Scientist: The target is a DUF6913 domain-containing protein from Belliella: MKIIKDEFIKSEIRKTRHLNTRKIAFPNTIHSVGILANDLQSFEQASDHLKVYFGENLKIDGYHGSILGYENEISSHDFSISGKPNEKILGFLSQNFDFIIVPTLKLSPYLLYLLVNSSCGFKIGFYSNENKEYLDLMIESQSKETETTIQQLLENFLKVKSAC

The starting binder is a nanobody, numbered sequentially along its chain: QVQLQESGGGLVQAGGSLRLSCAASGTLSRYRRAGWYRQAPGKEREFVATISNDGSTLYADSVKGRFTISRDNAKNTVYLQMNSLKPEDTAVYYCAVREPGGVFAKYWGQGTQVTVSS

In silico complex, binder last:
Amino acid sequence: MKIIKDEFIKSEIRKTRHLNTRKIAFPNTIHSVGILANDLQSFEQASDHLKVYFGENLKIDGYHGSILGYENEISSHDFSISGKPNEKILGFLSQNFDFIIVPTLKLSPYLLYLLVNSSCGFKIGFYSNENKEYLDLMIESQSKETETTIQQLLENFLKVKSAC
Amino acid sequence: QVQLQESGGGLVQAGGSLRLSCAASGTLSRYRRAGWYRQAPGKEREFVATISNDGSTLYADSVKGRFTISRDNAKNTVYLQMNSLKPEDTAVYYCAVREPGGVFAKYWGQGTQVTVSS
Repeated sequence: MKIIKDEFIKSEIRKTRHLNTRKIAFPNTIHSVGILANDLQSFEQASDHLKVYFGENLKIDGYHGSILGYENEISSHDFSISGKPNEKILGFLSQNFDFIIVPTLKLSPYLLYLLVNSSCGFKIGFYSNENKEYLDLMIESQSKETETTIQQLLENFLKVKSAC
Repeated sequence: QVQLQESGGGLVQAGGSLRLSCAASGTLSRYRRAGWYRQAPGKEREFVATISNDGSTLYADSVKGRFTISRDNAKNTVYLQMNSLKPEDTAVYYCAVREPGGVFAKYWGQGTQVTVSS
């Protein structure tokens, strides 16, 4: 069942990439940010750092791949057998984020579906062979700690923003 | 649902120190992030510090180097040691926790007043 869903979702991702002519647009102001992370800790760390850099009033939405019944989880249960997303996923895709942050080296198919199908004009995250096709600004993790890499990524984002 | 109770606030002269405590009515370690926030009169509530179960901490720039957050899971208590206090630190200080996977603090204490006189 999960393997069948995964193949349908991967097929939808490939179709979207071939049809997607997303225009990359660096955001003028930062009011709304999306987080897509494979694990709970990276999701929570990104959320905390975003609020430090952009304020407690920043609108933040996102998903992580924990399956322990926590808030903001995504799994195969959010897709039909044929790979169709539920209303929760469609709600995410309808949002106009100023940027999406991916503090993860490789997204699950469910999280990658969200990234690819988002109309968000600027996507940042960790560099990897898997991520390089999907992200506009990336940082290579020389550190062993995810939280330090998130901080460096946001500092680099702000440097790029100030140069525009 | 957890209940949080702050204590340790008060009046202190500039340059002084206070230690705030936040007692949780349940198992504090179930909340992977706990934090302190503050709200001065006429201002929005702002982030002060957070601490995770693994001991990692994050501080607002305005308090970095002067404030230290810590937690004692055996006592279900979060602390904020505030040194070198300035009049600008005058605020109501709130303890808060988030559900695992949450973005925003969900459970809040009643707050404790900190007043720093010049």

Where do they meet?

Colleague: Mainly along the target's helical stretch from L40 to V52, plus strand residue I60 and loop residues E56, N57 and Y70 to N72. All three of the binder's CDR loops take part, as does its framework. Structures and binding changes here are all computed, not measured. Each step is compared with the reference, the best design so far.

Scientist: Will the target be bound less tightly after A105F, in CDR3?

Colleague: Yes, far less tightly, by prediction. The alanine has no lasting contact with the target, yet with phenylalanine the model cannot place the binder reliably. The contacts don't explain why.

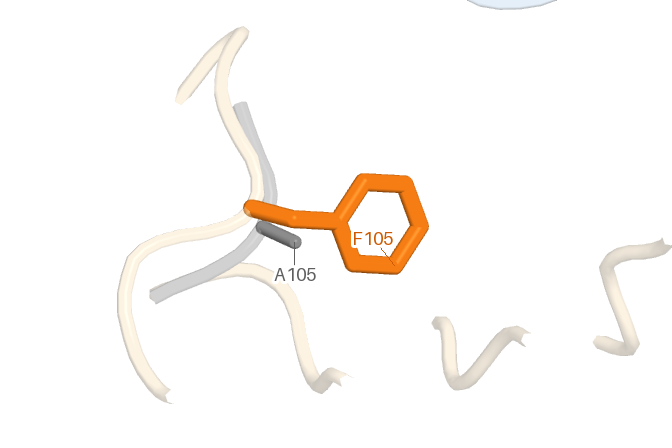
A105F, with no target residue near enough to draw; close-ups show old side chains in gray, new ones in orange and target residues in blue. In every panel, a dashed line is a polar contact in that particular model; the text counts only contacts that most of the models share.

Scientist: Does E99I, also in CDR3, undermine what the reference does well?

Colleague: Yes, it severely undermines predicted binding. The glutamate rests against target E71, while isoleucine leaves no dependable pose. A branched, hydrophobic side chain may suit this polar spot poorly.

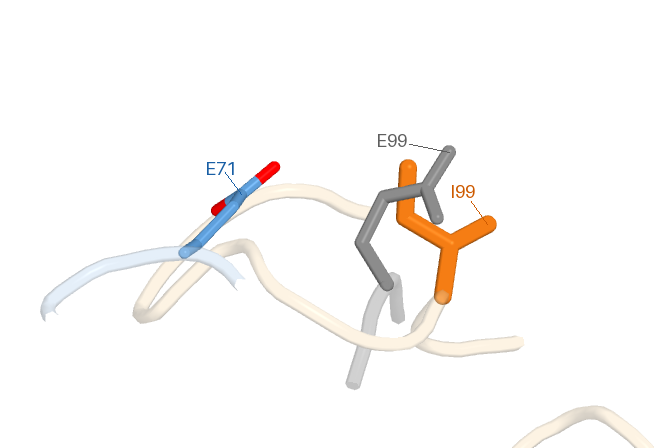
E99I overlaid on the reference pose, beside target E71.

Scientist: Would you expect R30S, in CDR1, to loosen the binder's hold?

Colleague: Yes, the modelled hold loosens sharply. The arginine has no steady partner on the target, but with serine the binder's placement becomes uncertain. No lost contact accounts for that.

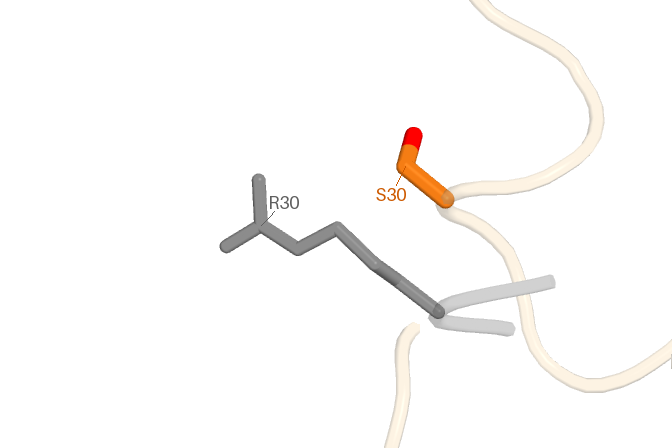
R30S, with no target residue near enough to draw.

Scientist: Weaker or stronger: the binder with G101P, in CDR3?

Colleague: Much weaker, in the prediction, with no trustworthy pose. The glycine's backbone hydrogen-bonds to target E44 and N72. Proline restricts the backbone and lacks an amide hydrogen, so it probably cannot reproduce that arrangement.

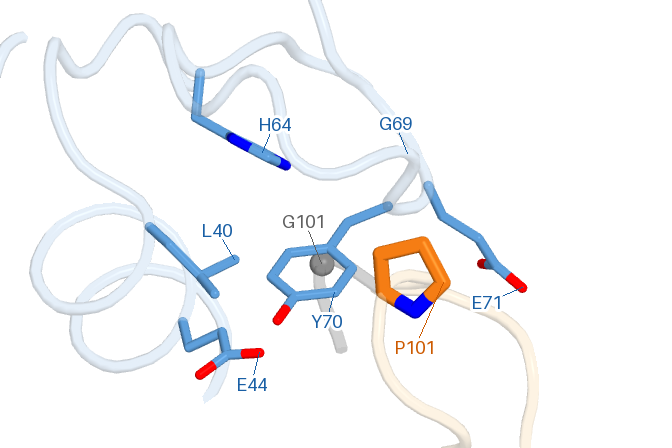
G101P overlaid on the reference pose, near target L40, E44, Y70 and E71.

Scientist: Hypothetically, would R32T, in CDR1, make binding worse or better?

Colleague: Better, as computed, and this becomes the reference. Arginine lies against target L40 and E44, forming a salt bridge with the latter. Threonine keeps only a hydrogen bond to that glutamate. A short hydroxyl side chain seems sufficient, though the contacts don't show why it would be preferable.

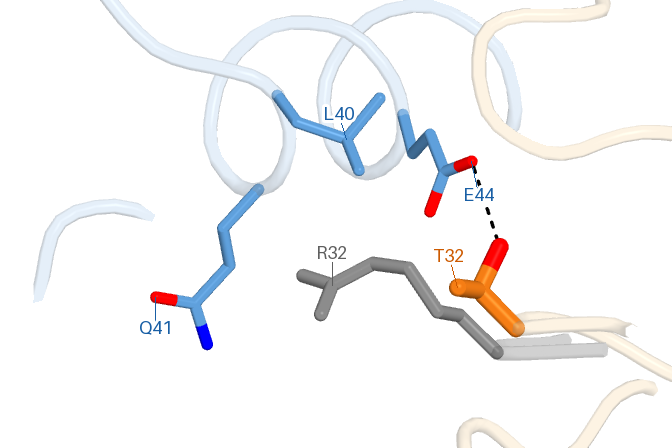
R32T beside target L40, Q41 and E44.

Scientist: Is the F104N variant, changed in CDR3, worse at binding than the reference?

Colleague: No, it is predicted to be better, and we carry it forward alongside T32. Phenylalanine leans on target K51, whereas asparagine hydrogen-bonds to it. A smaller, polar neighbour may suit the charged lysine better than an aromatic ring does.

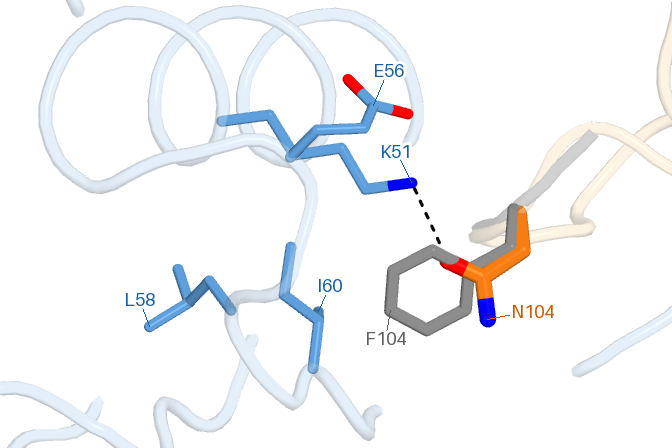
F104N with target K51, E56, L58 and I60.

Scientist: Will the target be held less tightly after G101Y?

Colleague: Yes, far less tightly in the model. In place of glycine's backbone bonds to target E44 and N72, there is no convincing pose. Tyrosine keeps the amide hydrogen that proline lacks, so crowding or backbone shape may be the problem.

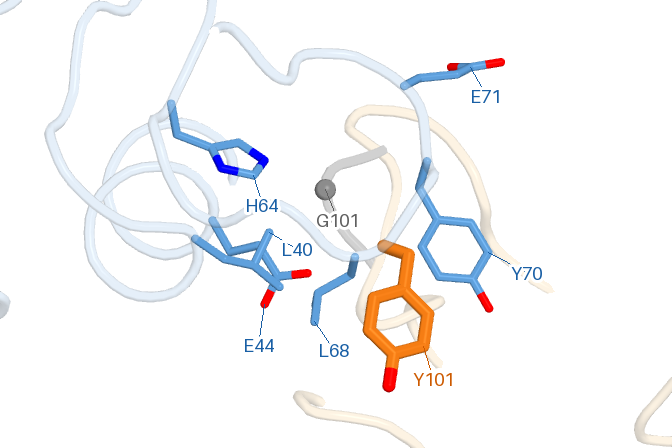
G101Y among target L40, E44, H64, L68, Y70 and E71.

Scientist: Does G101T undercut the reference?

Colleague: Yes, predicted binding falls steeply. Threonine is much smaller than tyrosine, yet the pose that supports glycine's two hydrogen bonds again becomes unreliable. Even a modest side chain appears to be too much.

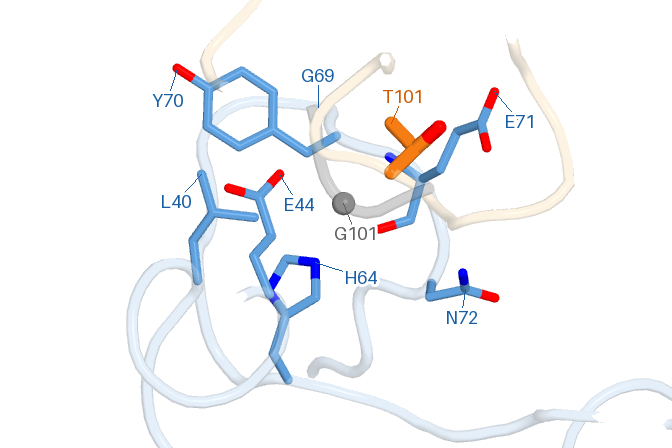
G101T overlaid on the reference pose, near target E44, H64, Y70 and N72.

Scientist: Would you expect V103S, in CDR3, to loosen the hold?

Colleague: Yes, the computed hold loosens. Valine packs against target F43 and I60, with a backbone hydrogen bond to K51. Serine keeps that bond and the I60 contact, and adds hydrogen bonds to target S47 and the I60 backbone. Binder R98 also gains a bond to S47 and no longer sits close to the like-charged K51. But the F43 contact goes, suggesting that hydrophobic packing here outweighs those polar gains.

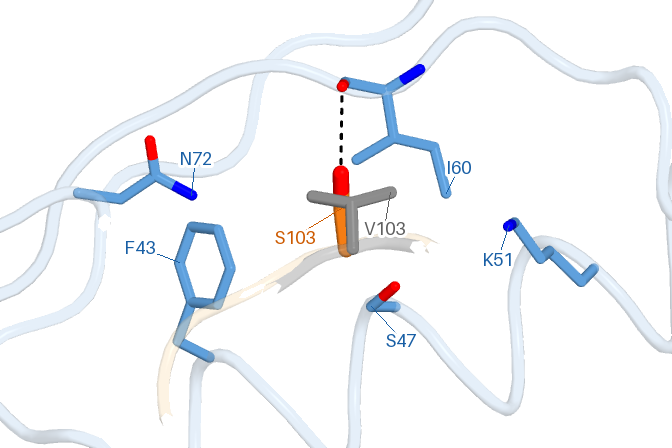
V103S with target F43, S47, K51 and I60.

Scientist: Weaker or stronger with D54E, in CDR2?

Colleague: Neither, by prediction, so D54 stays. Aspartate hydrogen-bonds to target Q41, which the longer glutamate only grazes. Meanwhile binder S56 gains a hydrogen bond to target E147, and binder K106 a salt bridge to target E71. These may offset the loss.

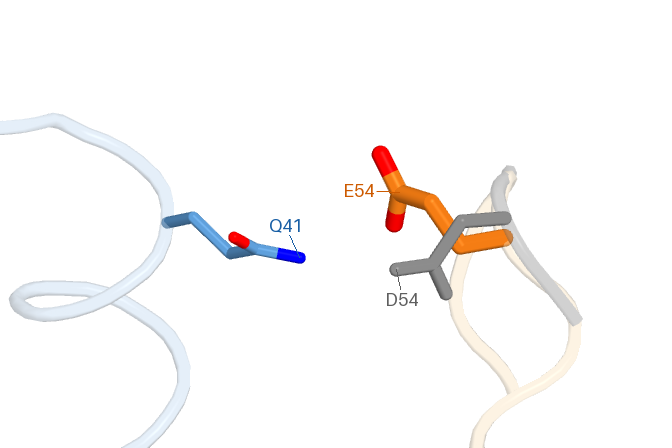
D54E beside target Q41.

Scientist: Would G102Q, in CDR3, make binding worse or better?

Colleague: Worse, the model says. Glycine just brushes target E71 and N72. Glutamine settles against E71, but binder E99 loses its own packing there, and binder R33 stops packing against target D48. The added side chain seems to disturb more than it contributes.

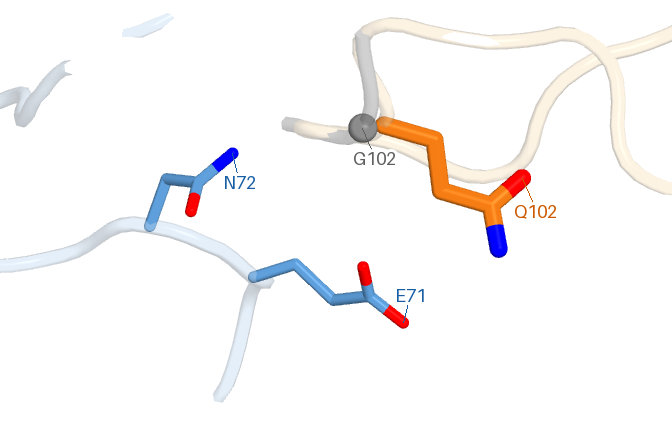
G102Q beside target E71 and N72.

Scientist: Is the T32R variant a poorer binder than the reference?

Colleague: No, it is predicted to be about equivalent, and T32 stays. Arginine trades threonine's hydrogen bond for the salt bridge to target E44 and regains contact with L40. With N104 present, threonine's earlier advantage is not evident, so I would read either residue as an acceptable partner for that glutamate.

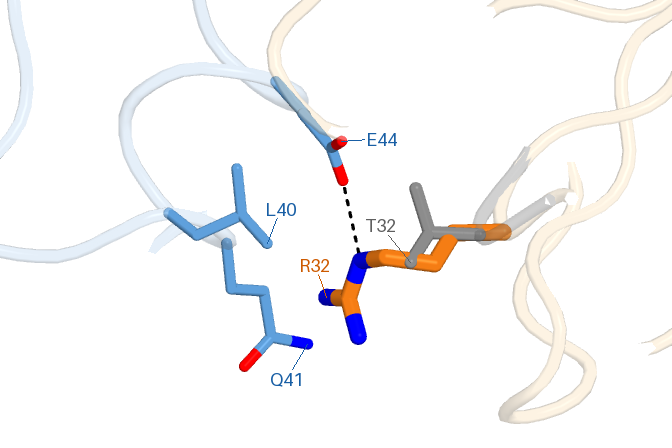
T32R beside target L40, Q41 and E44.

Scientist: Will the target be bound less tightly after N104S?

Colleague: No, about equally tightly in the prediction, so N104 is retained. Serine hardly reaches target K51, and asparagine's hydrogen bond is lost at no apparent cost. The earlier gain may therefore owe more to replacing phenylalanine with something small and polar than to that bond.

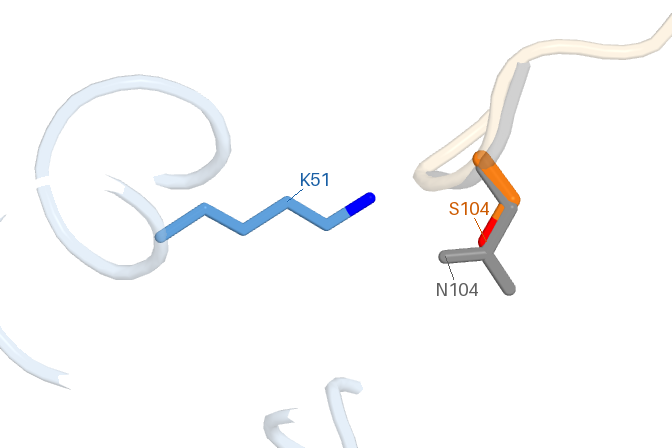
N104S beside target K51.

Scientist: Does G102Y undermine the reference's interface?

Colleague: Yes, modelled binding is much weaker. Tyrosine presses on target E71, which glycine only skims. Binder E99 loses its packing on E71, binder P100 its backbone-to-backbone bond with E71, and binder G101 its bond to target N72. As with glutamine, but more severely, bulk appears to push CDR3 away from this target loop.

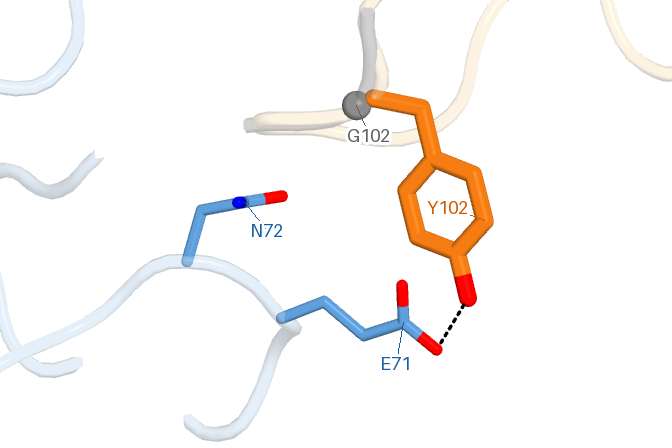
G102Y beside target E71 and N72.

Scientist: Would you expect R30I to loosen the hold?

Colleague: No, the predicted hold tightens, giving a new reference. Where arginine has no steady contact, isoleucine lightly touches target Y70. Binder E99 shifts its packing from target E71 to Y70, and binder P100 gains contact with target L40. The benefit may be indirect, through seating CDR3. Since serine fares badly here, simply removing arginine's charge is unlikely to be the reason.

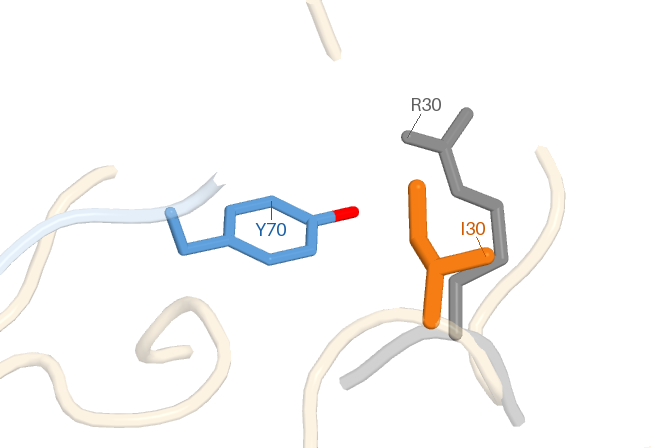
R30I beside target Y70.

Scientist: Weaker or stronger with R98K, in CDR3?

Colleague: Stronger, as modelled, and it joins the reference. Both residues form a salt bridge with target D48. Lysine also lies near the like-charged target K51, ordinarily a drawback, so the contacts leave the gain unexplained.

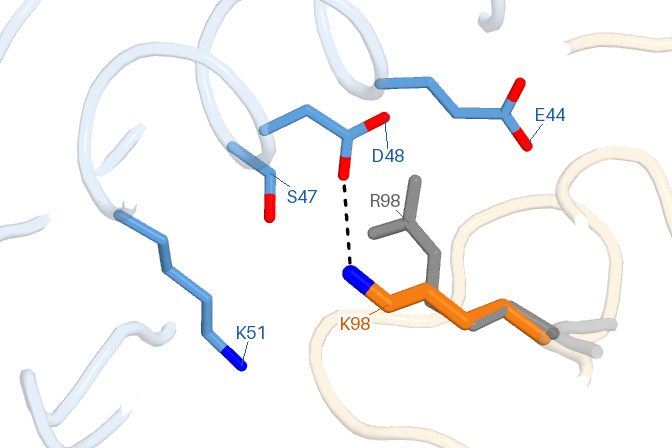
R98K with target E44, S47, D48 and K51.

Scientist: Would G101K make binding worse or better?

Colleague: Far worse, by prediction. Glycine's backbone still bonds to target E44, and although lysine could in principle pair with that acid, no reliable pose emerges. With proline, tyrosine and threonine faring the same way, this position probably needs glycine's tiny size or backbone freedom.

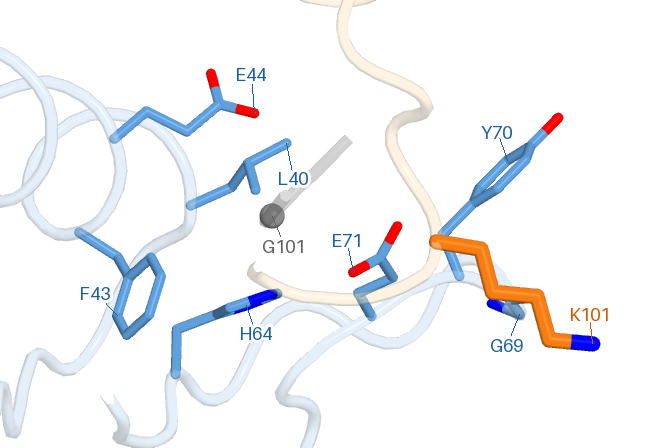
G101K overlaid on the reference pose, near target F43, E44, H64 and E71.

Scientist: Which design is best overall?

Colleague: The one combining the substitutions R30I, R32T, R98K and F104N. It is predicted to bind far better than the starting nanobody, with a confidently modelled interface. Its sequence is: QVQLQESGGGLVQAGGSLRLSCAASGTLSIYTRAGWYRQAPGKEREFVATISNDGSTLYADSVKGRFTISRDNAKNTVYLQMNSLKPEDTAVYYCAVKEPGGVNAKYWGQGTQVTVSS

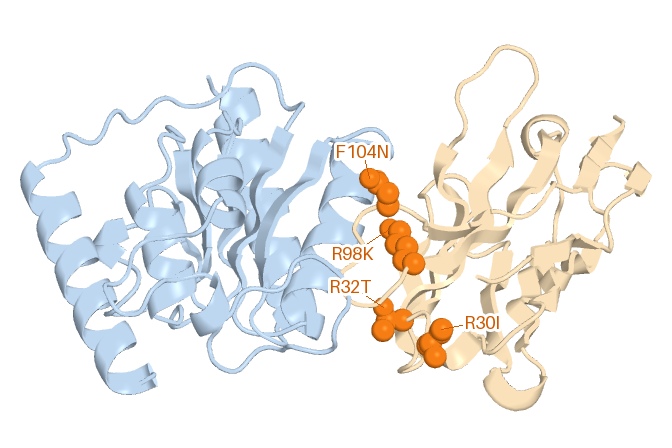
The final complex, with the target in pale blue, the binder in pale orange and the side chains that differ from the start as orange spheres.

Scientist: So what does this target want from a binder?

Colleague: The predictions favor a snug CDR3, with glycine at 101 and 102 and a hydrophobic V103 against target F43 and I60. Binder P100 rests on target L40 and Y70 and pairs its backbone with E71, though that proline is never varied.

The target's acidic helix face is met by positive or hydrogen-bonding groups: lysine at binder 98 for D48, threonine or arginine at 32 for E44, and the unvaried R33 for both. A small polar residue at binder 104 suits target K51, and isoleucine is favored at 30, near target Y70. Binder 54 accepts either acid. Binder F47 and L58 add packing on target V52, also untested.

The predictions argue against side chains at binder 101 or 102, serine at 30 or 103, isoleucine at 99 and phenylalanine at 105. Positions with no steady target contact can still matter greatly, and extra hydrogen bonds need not make up for lost hydrophobic packing.